Target, a ferredoxin: MADLSLKWKQNMHGKMFVDQSCIACDACVLAAPDNFKMDEDEGHAFVSKQPASAEEEAACKEAMDGCPVEAIGDFGEQEEA

Starting antibody Fv: VH: QVQLVQSGGGLVKPGGSLRLSCAASGFTISKYLMSWIRQAPGKGLEWVSDIDVRDGRTEYADFVKGRLTISRDNVKNSMYLHMNSLRVEDTAVYYCARYGRGFDVWGQGTLVTVSA VL: EIVMTQSPGTLSLSPGETATLSCRASQMVNKFILAWYQQRRGQAPRLLIYGASKRFTDTPDRFRGSGSGTDFILTISRLEPEDFAVYYCQYFYHGRATFGQGTKLEIK

Folding the sequences together gives this model.
């Protein structure tokens, strides 16, 4: 499970986030190219756009499910509660 | 320049123990998922174990049954496979590998022979 | 548990021909974590394709990966002598890697 306390600050605010366990494998960028980008200099992915359609929601779920190190979560807004 | 250099194999009797070593250079081992993969003579690749970026997050193939233990030393930039209660069927070349975009860096392989 | 089944077990071809290697998963898989490896005799494996279709660094463009769902294909066009080797597909699931049993590509 992704760790909200370790999320990258580069993530667009919202439910989807990438945490600091990311290994830059590209799987999430390939699955959801509209929503994830790779920071090649720092060596990790980040959420560039929160999903805005049913299609993007499905792609982000695929990205999360395919992460080999479970670095992607969908509870990025829970910390304020 | 990125490489994994292995050591520590050899011949051991059934029930014996060995420690395999895998030293990384050109990258920081703790920033990647690291794995052990083995290959029995004339056979295919078989995943053994991995250790990921987070402390203590390890996975093992079912056949391991607590006999093999993966560990990482971030100061030495190295990982290890501690092998105990070895069986003849554990005879294989053991590879360490880094997982990035696939298993993109492999060690040269270390032969472990378990024989009476 | 996901099982990756490769076919054929052995493929005998000549240089210049095209090889088609199949990898079938026992259930639907995320293709973006599907990879292909080459292992020449006496060597460690090397990564060829990741994300089902992306060529890794230094992989010649005659190597092409495709497929989705349960069926994946590695196509090798204009076979060179160095391409005669064993090929493995590989998948991750919940932190556990699984390899296919391999396809041996040998000279006819």
């Amino acid at each position: 499970m992704a760790d909200l306390s370790l999320k990258w600050k580069q993530n667009m605010h919202g439910k989807m986030f990438v945490d600091q366990s990311c290994i830059a494998c590209d799987a999430c960028v390939l699955a959801a190219p509209d929503n994830f980008k790779m920071d090649e200099d720092e060596g990790h992915a980040f959420v560039s756009k929160q999903p805005a359609s049913a299609e993007e929601e499905a792609a982000c779920k695929e990205a999360m499910d395919g992460c080999p190190v479970e670095a992607i979560g969908d509870f990025g807004e829970q910390e304020e509660a | 320049q990125v490489q994994l250099v292995q050591s520590g194999g050899g011949l051991v009797k059934p029930g014996g123990s060995l420690r395999l070593s895998c030293a990384a250079s050109g990258f920081t081992i703790s920033k990647y998922l690291m794995s052990w993969i083995r290959q029995a003579p004339g056979k295919g690749l078989e995943w053994v174990s991995d250790i990921d970026v987070r402390d203590g997050r390890t996975e093992y193939a079912d056949f391991v049954k607590g006999r093999l233990t993966i560990s990482r030393d971030n100061v030495k930039n190295s990982m290890y496979l501690h092998m105990n209660s070895l069986r003849v069927e554990d005879t294989a070349v053991y590879y360490c590998a880094r997982y990035g975009r696939g298993f993109d860096v492999w060690g040269q392989g270390t032969l472990v022979t378990v024989s009476a | 548990e996901i099982v990756m089944t490769q076919s054929p077990g052995t493929l005998s071809l000549s240089p210049g021909e095209t090889a088609t290697l199949s990898c079938r998963a026992s259930q639907m898989v995320n293709k973006f974590i599907l990879a292909w490896y080459q292992q020449r005799r006496g060597q460690a494996p090397r990564l060829l394709i990741y994300g089902a279709s992306k060529r890794f660094t230094d992989t010649p463009d005659r190597f092409r990966g495709s497929g989705s769902g349960t069926d994946f294909i590695l196509t090798i066009s204009r076979l060179e002598p160095e391409d005669f080797a064993v090929y493995y597909c590989q998948y991750f699931y919940h932190g556990r890697a699984t390899f296919g049993q391999g396809t041996k590509l040998e000279i006819k």

The site centres on two target loops, Q20–D26 and C67–E70, and the helical residues A27, L30, A31, E62 and G66. Target residues have no prefix, while H: and L: mark the antibody's heavy and light chains, each numbered sequentially. Initially, H:R101 pairs with D26 and E40, H:Y99 lies against I23 and P68, and CDR-L1 covers the helical patch. All structures and effects on binding here are computed from a model's assessment of the interface, not measured.

The first variant, L:F32Y with L:I33N, is predicted to be helpful and becomes the current lead. Tyrosine keeps the ring against A27, L30 and A31 but leaves E62. Asparagine trades nonpolar contact with P68 for a hydrogen bond to the G66 backbone. That bond may help anchor the loop, though neither replacement is tested alone.

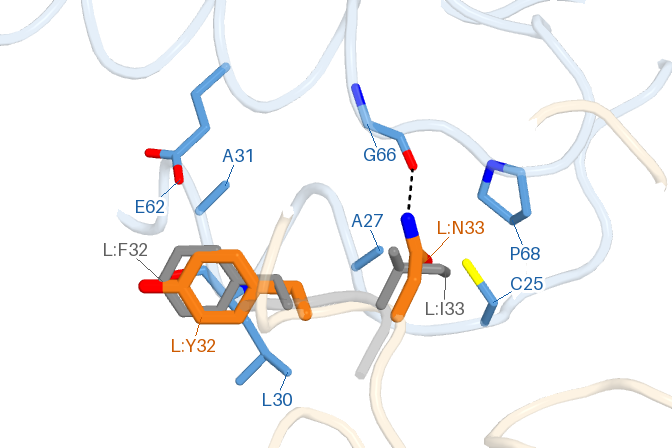
L:F32Y and L:I33N near A27, L30, A31, G66 and P68, with old side chains gray, new ones orange and target residues blue. These views use one predicted model apiece and draw its polar contacts as dashes; the text goes by what most predictions agree on, which may be fewer bonds.

H:R54S with L:H94Y is predicted to be very harmful. The complex cannot be modelled reliably, so the new contacts are unknown. L:H94 only grazes E70, whereas H:R54 forms a salt bridge with D19 and hydrogen bonds with S21 and the M1 backbone, a network serine is probably too short to sustain.

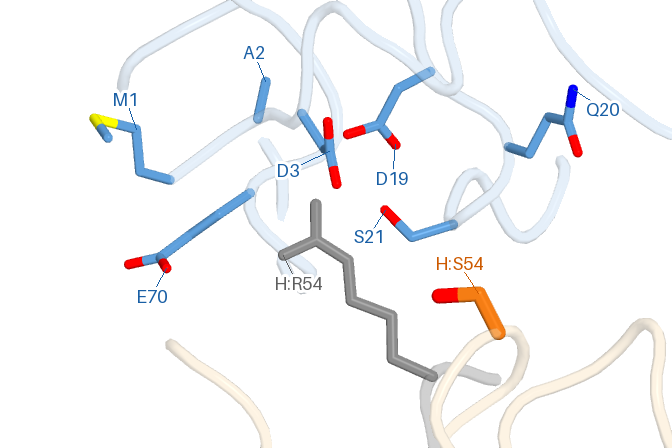
H:R54S near M1, D19 and S21.

Combining L:Y32W and L:G51R is predicted to be very harmful, and yields no dependable placement. Both positions lie near L30, so a larger ring and a long, charged side chain might crowd this nonpolar patch.

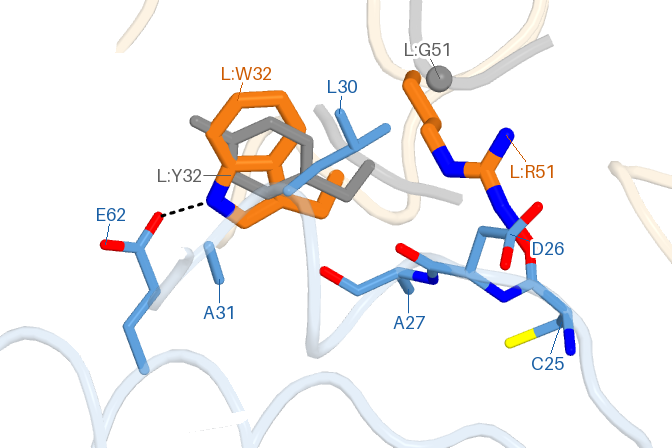
L:Y32W and L:G51R beside A27, L30 and A31.

H:V53T with the reversion L:Y32F is predicted to be harmful. The more polar threonine loses valine's contact with S21, and neighbouring H:R54 exchanges its D19 salt bridge for a bond to the Q20 backbone. Phenylalanine holds the helical patch and regains E62. The cost could lie in CDR-H2 or in the missing tyrosine hydroxyl.

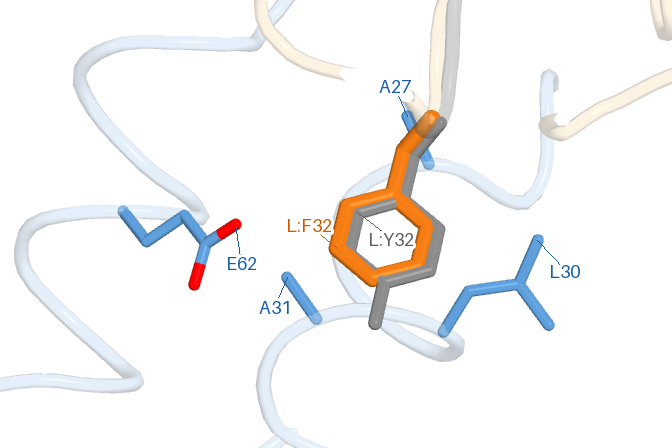
L:Y32F with A27, L30, A31 and E62.

The pair H:K31I and L:Y32M is predicted to be very harmful, leaving no trustworthy model of the complex. H:K31 only brushes I23, so the likelier cause is putting a flexible chain where a flat ring covers A27, L30 and A31.

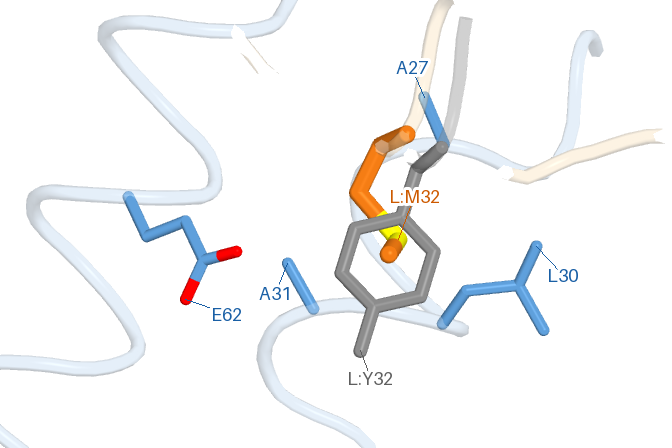
L:Y32M facing A27, L30 and A31.

A variant with H:R54Y, L:N33V and L:F92Y is predicted to be very harmful. Its binding geometry is uncertain. It removes the charge that pairs with D19 and the amide that bonds to G66, and adds a hydroxyl to the ring on P68. Any of these could contribute.

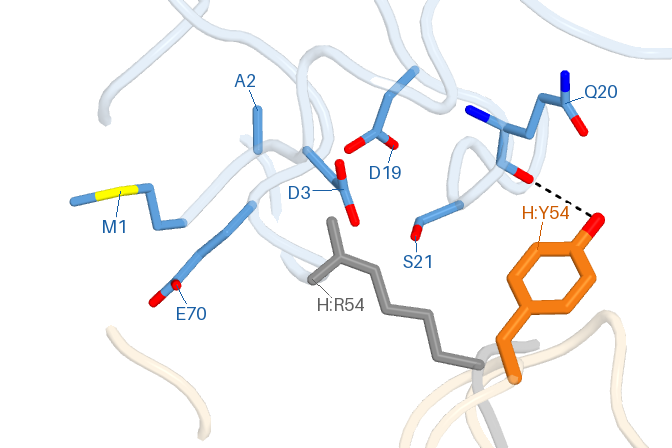
H:R54Y near M1, D19 and S21.

H:Y32I with H:R101Y is predicted to be very harmful. Position H:32 stays marginal to I23. H:Y101 still rests on C25 and D26 but cannot form arginine's salt bridges with D26 and E40, suggesting that this acidic spot needs a positive charge. The H:R54–D19 bridge and the H:Y99 contact with I23 also disappear, although L:H94 gains a hydrogen bond to E70.

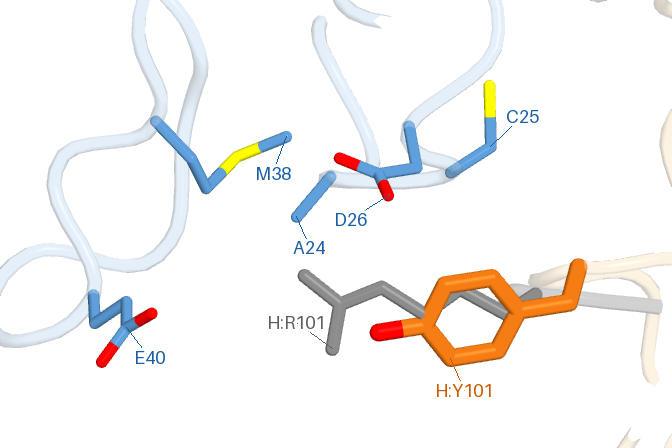
H:R101Y beside C25, D26 and E40.

Together, L:N30F and L:G95F are predicted to be very helpful, and both enter the current lead. L:F30 gives up a hydrogen bond to the E62 backbone but spreads across A27, A31, E62 and G66. Where glycine hardly reaches P68, L:F95 makes a backbone-to-backbone hydrogen bond with it and leans on V69 and E70. Both rings plausibly bury surface that the smaller residues leave open.

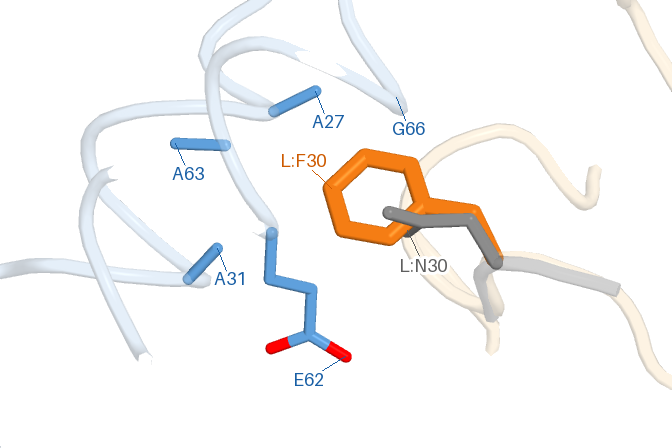
L:N30F among A27, A31, E62 and G66.

The combination of H:R54W, L:F30Y and L:F95I is predicted to be harmful. Tryptophan loses the hydrogen bond to S21 and only skims Q20. L:Y30 keeps most of the ring contacts and bonds to the A27 backbone, while L:I95 retains P68 and V69 but loses E70. Elsewhere, L:H94 gains a backbone bond to P68 and L:Y50 loses its bond to D26. The losses apparently outweigh the gains.

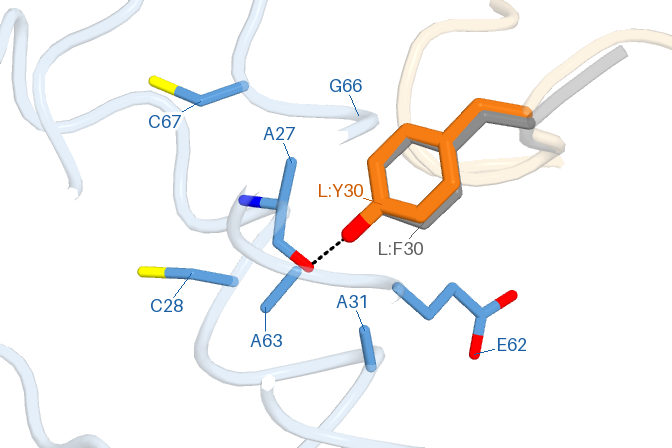
L:F30Y near A27, A31, E62 and G66.

H:R57G with L:F30L is predicted to be very harmful. Glycine removes a salt bridge to E70, and leucine reaches only E62, leaving A27, A31 and G66. Both the lost charge pair and the reduced coverage may matter.

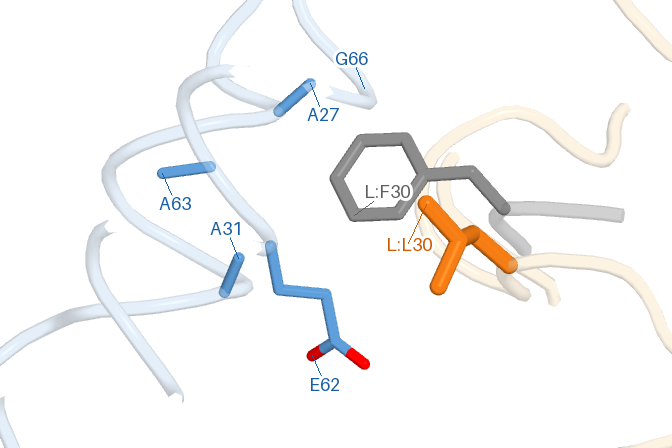
L:F30L with A27, A31, E62 and G66.

Introducing H:K31R, L:F30V and L:G51A is predicted to be very harmful. Positions H:31 and L:51 make only glancing contacts before and after. The clearest change is at L:30, where valine keeps just G66 and seems too short to span the helical patch.

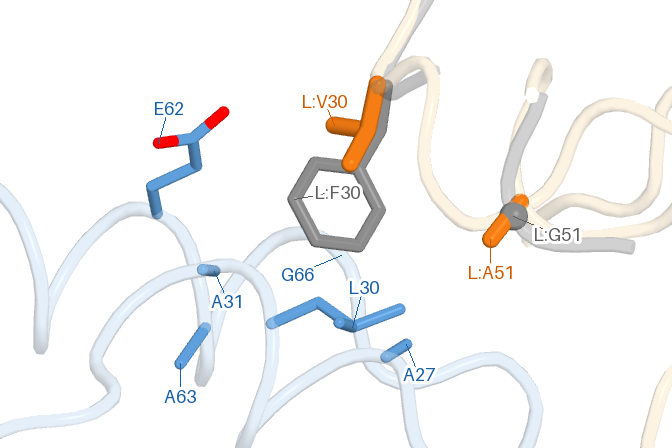
L:F30V and L:G51A near A27, L30, A31 and G66.

The variant carrying H:G100A, L:Y32S and L:F95I is predicted to be very harmful. Alanine, like glycine, scarcely meets I23 and C25. Serine leaves L30 and A31, isoleucine leaves V69 and E70, and L:F30 shifts from A27 and A31 toward D65. Thinner nonpolar contact across the light chain is a likely explanation.

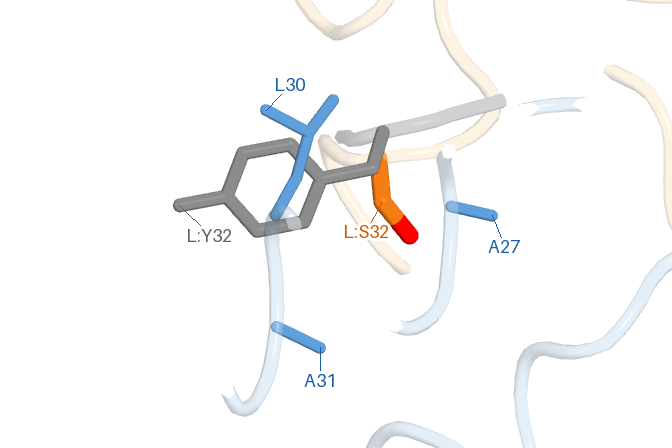
L:Y32S facing A27, L30 and A31.

Jointly, H:L33Y, H:D52N and H:G100S are predicted to be helpful, and all three join the current lead. The larger tyrosine adds I23 to leucine's contact with V69, and serine gains a hydrogen bond to the A24 backbone. H:N52 remains peripheral, though dropping a negative charge may suit this acidic target. Elsewhere, H:R54 reaches W8, L:F92 reaches I23 and L:Y93 bonds to the D65 backbone, while L:F30 loses A27 and L:Y50 its bond to D26. No single replacement can take the credit.

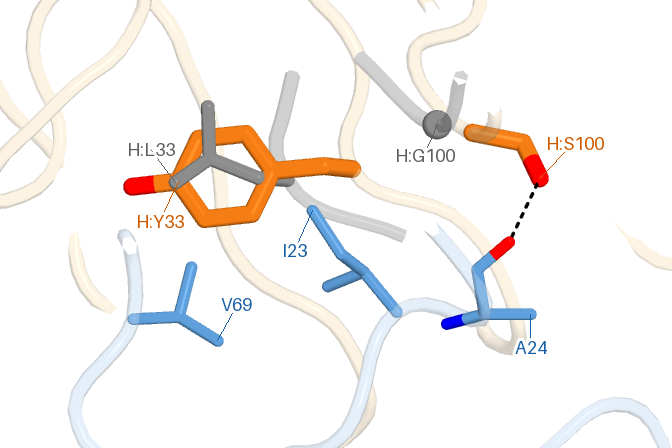
H:L33Y and H:G100S beside I23, A24 and V69.

H:Y33F with L:F30M and L:Y93F is predicted to be harmful. H:F33 keeps I23 and V69. Methionine exchanges A31 for D65, and L:F93 loses the hydrogen bond to the D65 backbone while picking up P68, which L:N33 lets go. These changes point tentatively to the light-chain replacements.

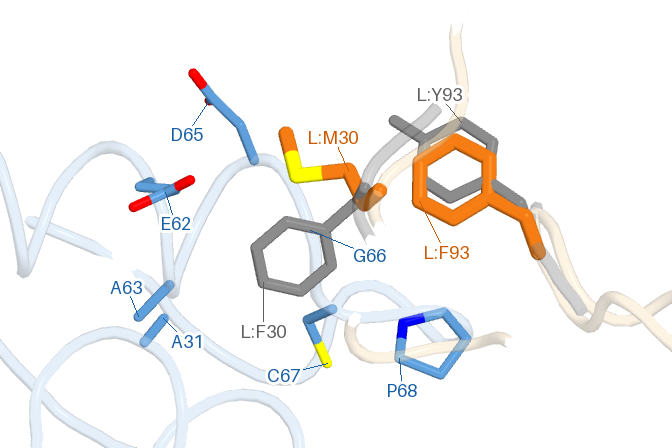
L:F30M and L:Y93F near A31, D65, G66 and P68.

Pairing L:Y50H with L:F95I is predicted to be very harmful. Framework position L:50 stays at the fringe, near C25 and D26. Isoleucine keeps the P68 backbone bond and V69 but loses E70. L:Y93 also leaves D65 and G66, and L:F92 leaves I23, so the ring at L:95 may help seat CDR-L3.

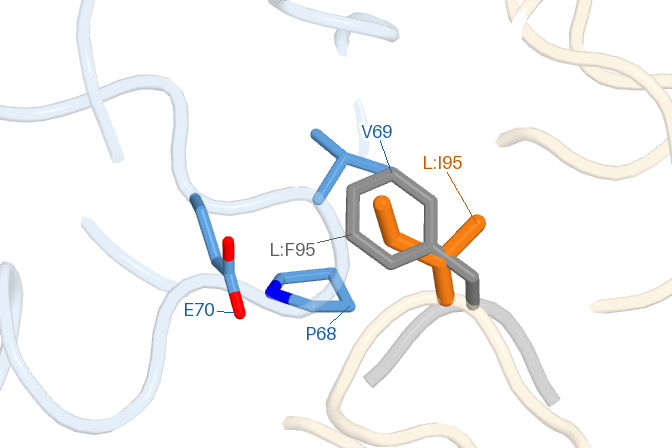
L:F95I beside P68, V69 and E70.

L:F92L with L:H94R is predicted to be harmless, with no clear gain, so the current lead stays. Leucine keeps P68 but loses I23 and V69. Arginine preserves the backbone bond to P68 but not histidine's bond to E70. The lost contacts may be dispensable, or offset by L:F30 regaining A27.

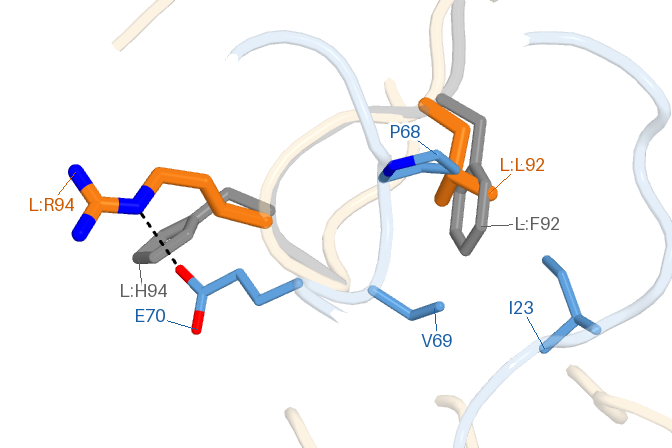
L:F92L and L:H94R with I23, P68, V69 and E70.

L:F56Y with L:F92L is predicted to be harmless, roughly matching the current lead, and is not kept. Neither ring at L:56 engages the target consistently. Leucine again holds only P68 while L:F30 regains A27, suggesting that L:92 tolerates a smaller hydrophobic residue.

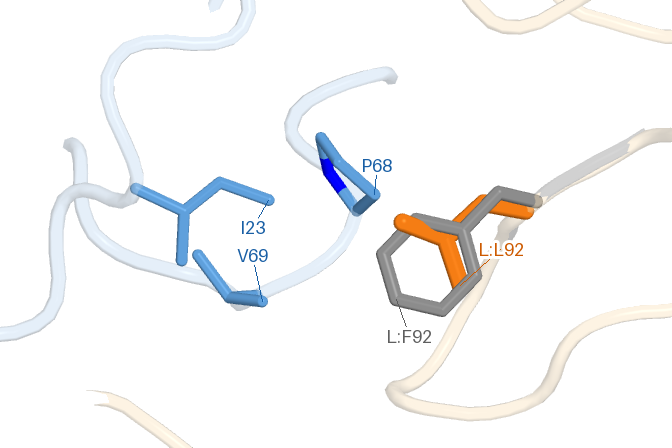
L:F92L near I23, P68 and V69.

The best design overall carries H:L33Y, H:D52N, H:G100S, L:N30F, L:F32Y, L:I33N and L:G95F. It is predicted to be far better than the start, and its interface is modelled with confidence.

Final sequence: VH: QVQLVQSGGGLVKPGGSLRLSCAASGFTISKYYMSWIRQAPGKGLEWVSDINVRDGRTEYADFVKGRLTISRDNVKNSMYLHMNSLRVEDTAVYYCARYSRGFDVWGQGTLVTVSA VL: EIVMTQSPGTLSLSPGETATLSCRASQMVFKYNLAWYQQRRGQAPRLLIYGASKRFTDTPDRFRGSGSGTDFILTISRLEPEDFAVYYCQYFYHFRATFGQGTKLEIK

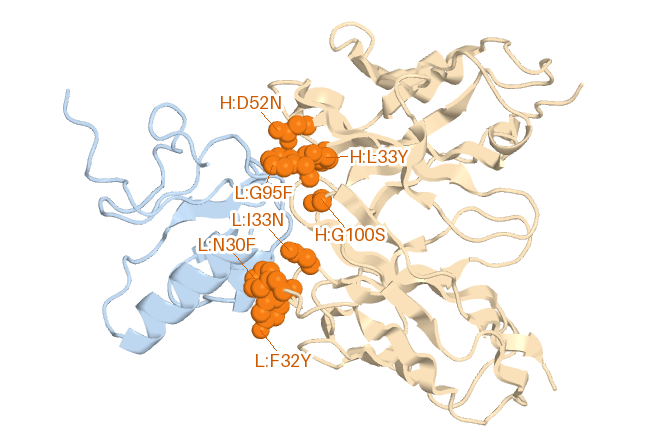
The final complex, with the target pale blue, the binder pale orange and side chains that differ from the start as orange spheres.

The predictions favor broad aromatic coverage of this target: L:F30 and L:Y32 on the helical patch, L:F95 on V69 and E70, and H:Y33 and H:Y99 around I23. They also favor polar side chains that can reach exposed target backbone, as L:N33 does at G66, H:S100 at A24 and L:Y93 at D65. Arginine appears best kept at H:101, facing D26 and E40, and at H:54, beside Q20 and S21. Because replacements come in groups, each preference is an inference.

Positions L:56, L:92 and L:94 appear to allow some latitude. The predictions argue against replacing the rings at L:30, L:32 or L:95 with smaller or aliphatic side chains, adding bulk around target L30, and removing the heavy-chain arginines that face the target's acidic residues.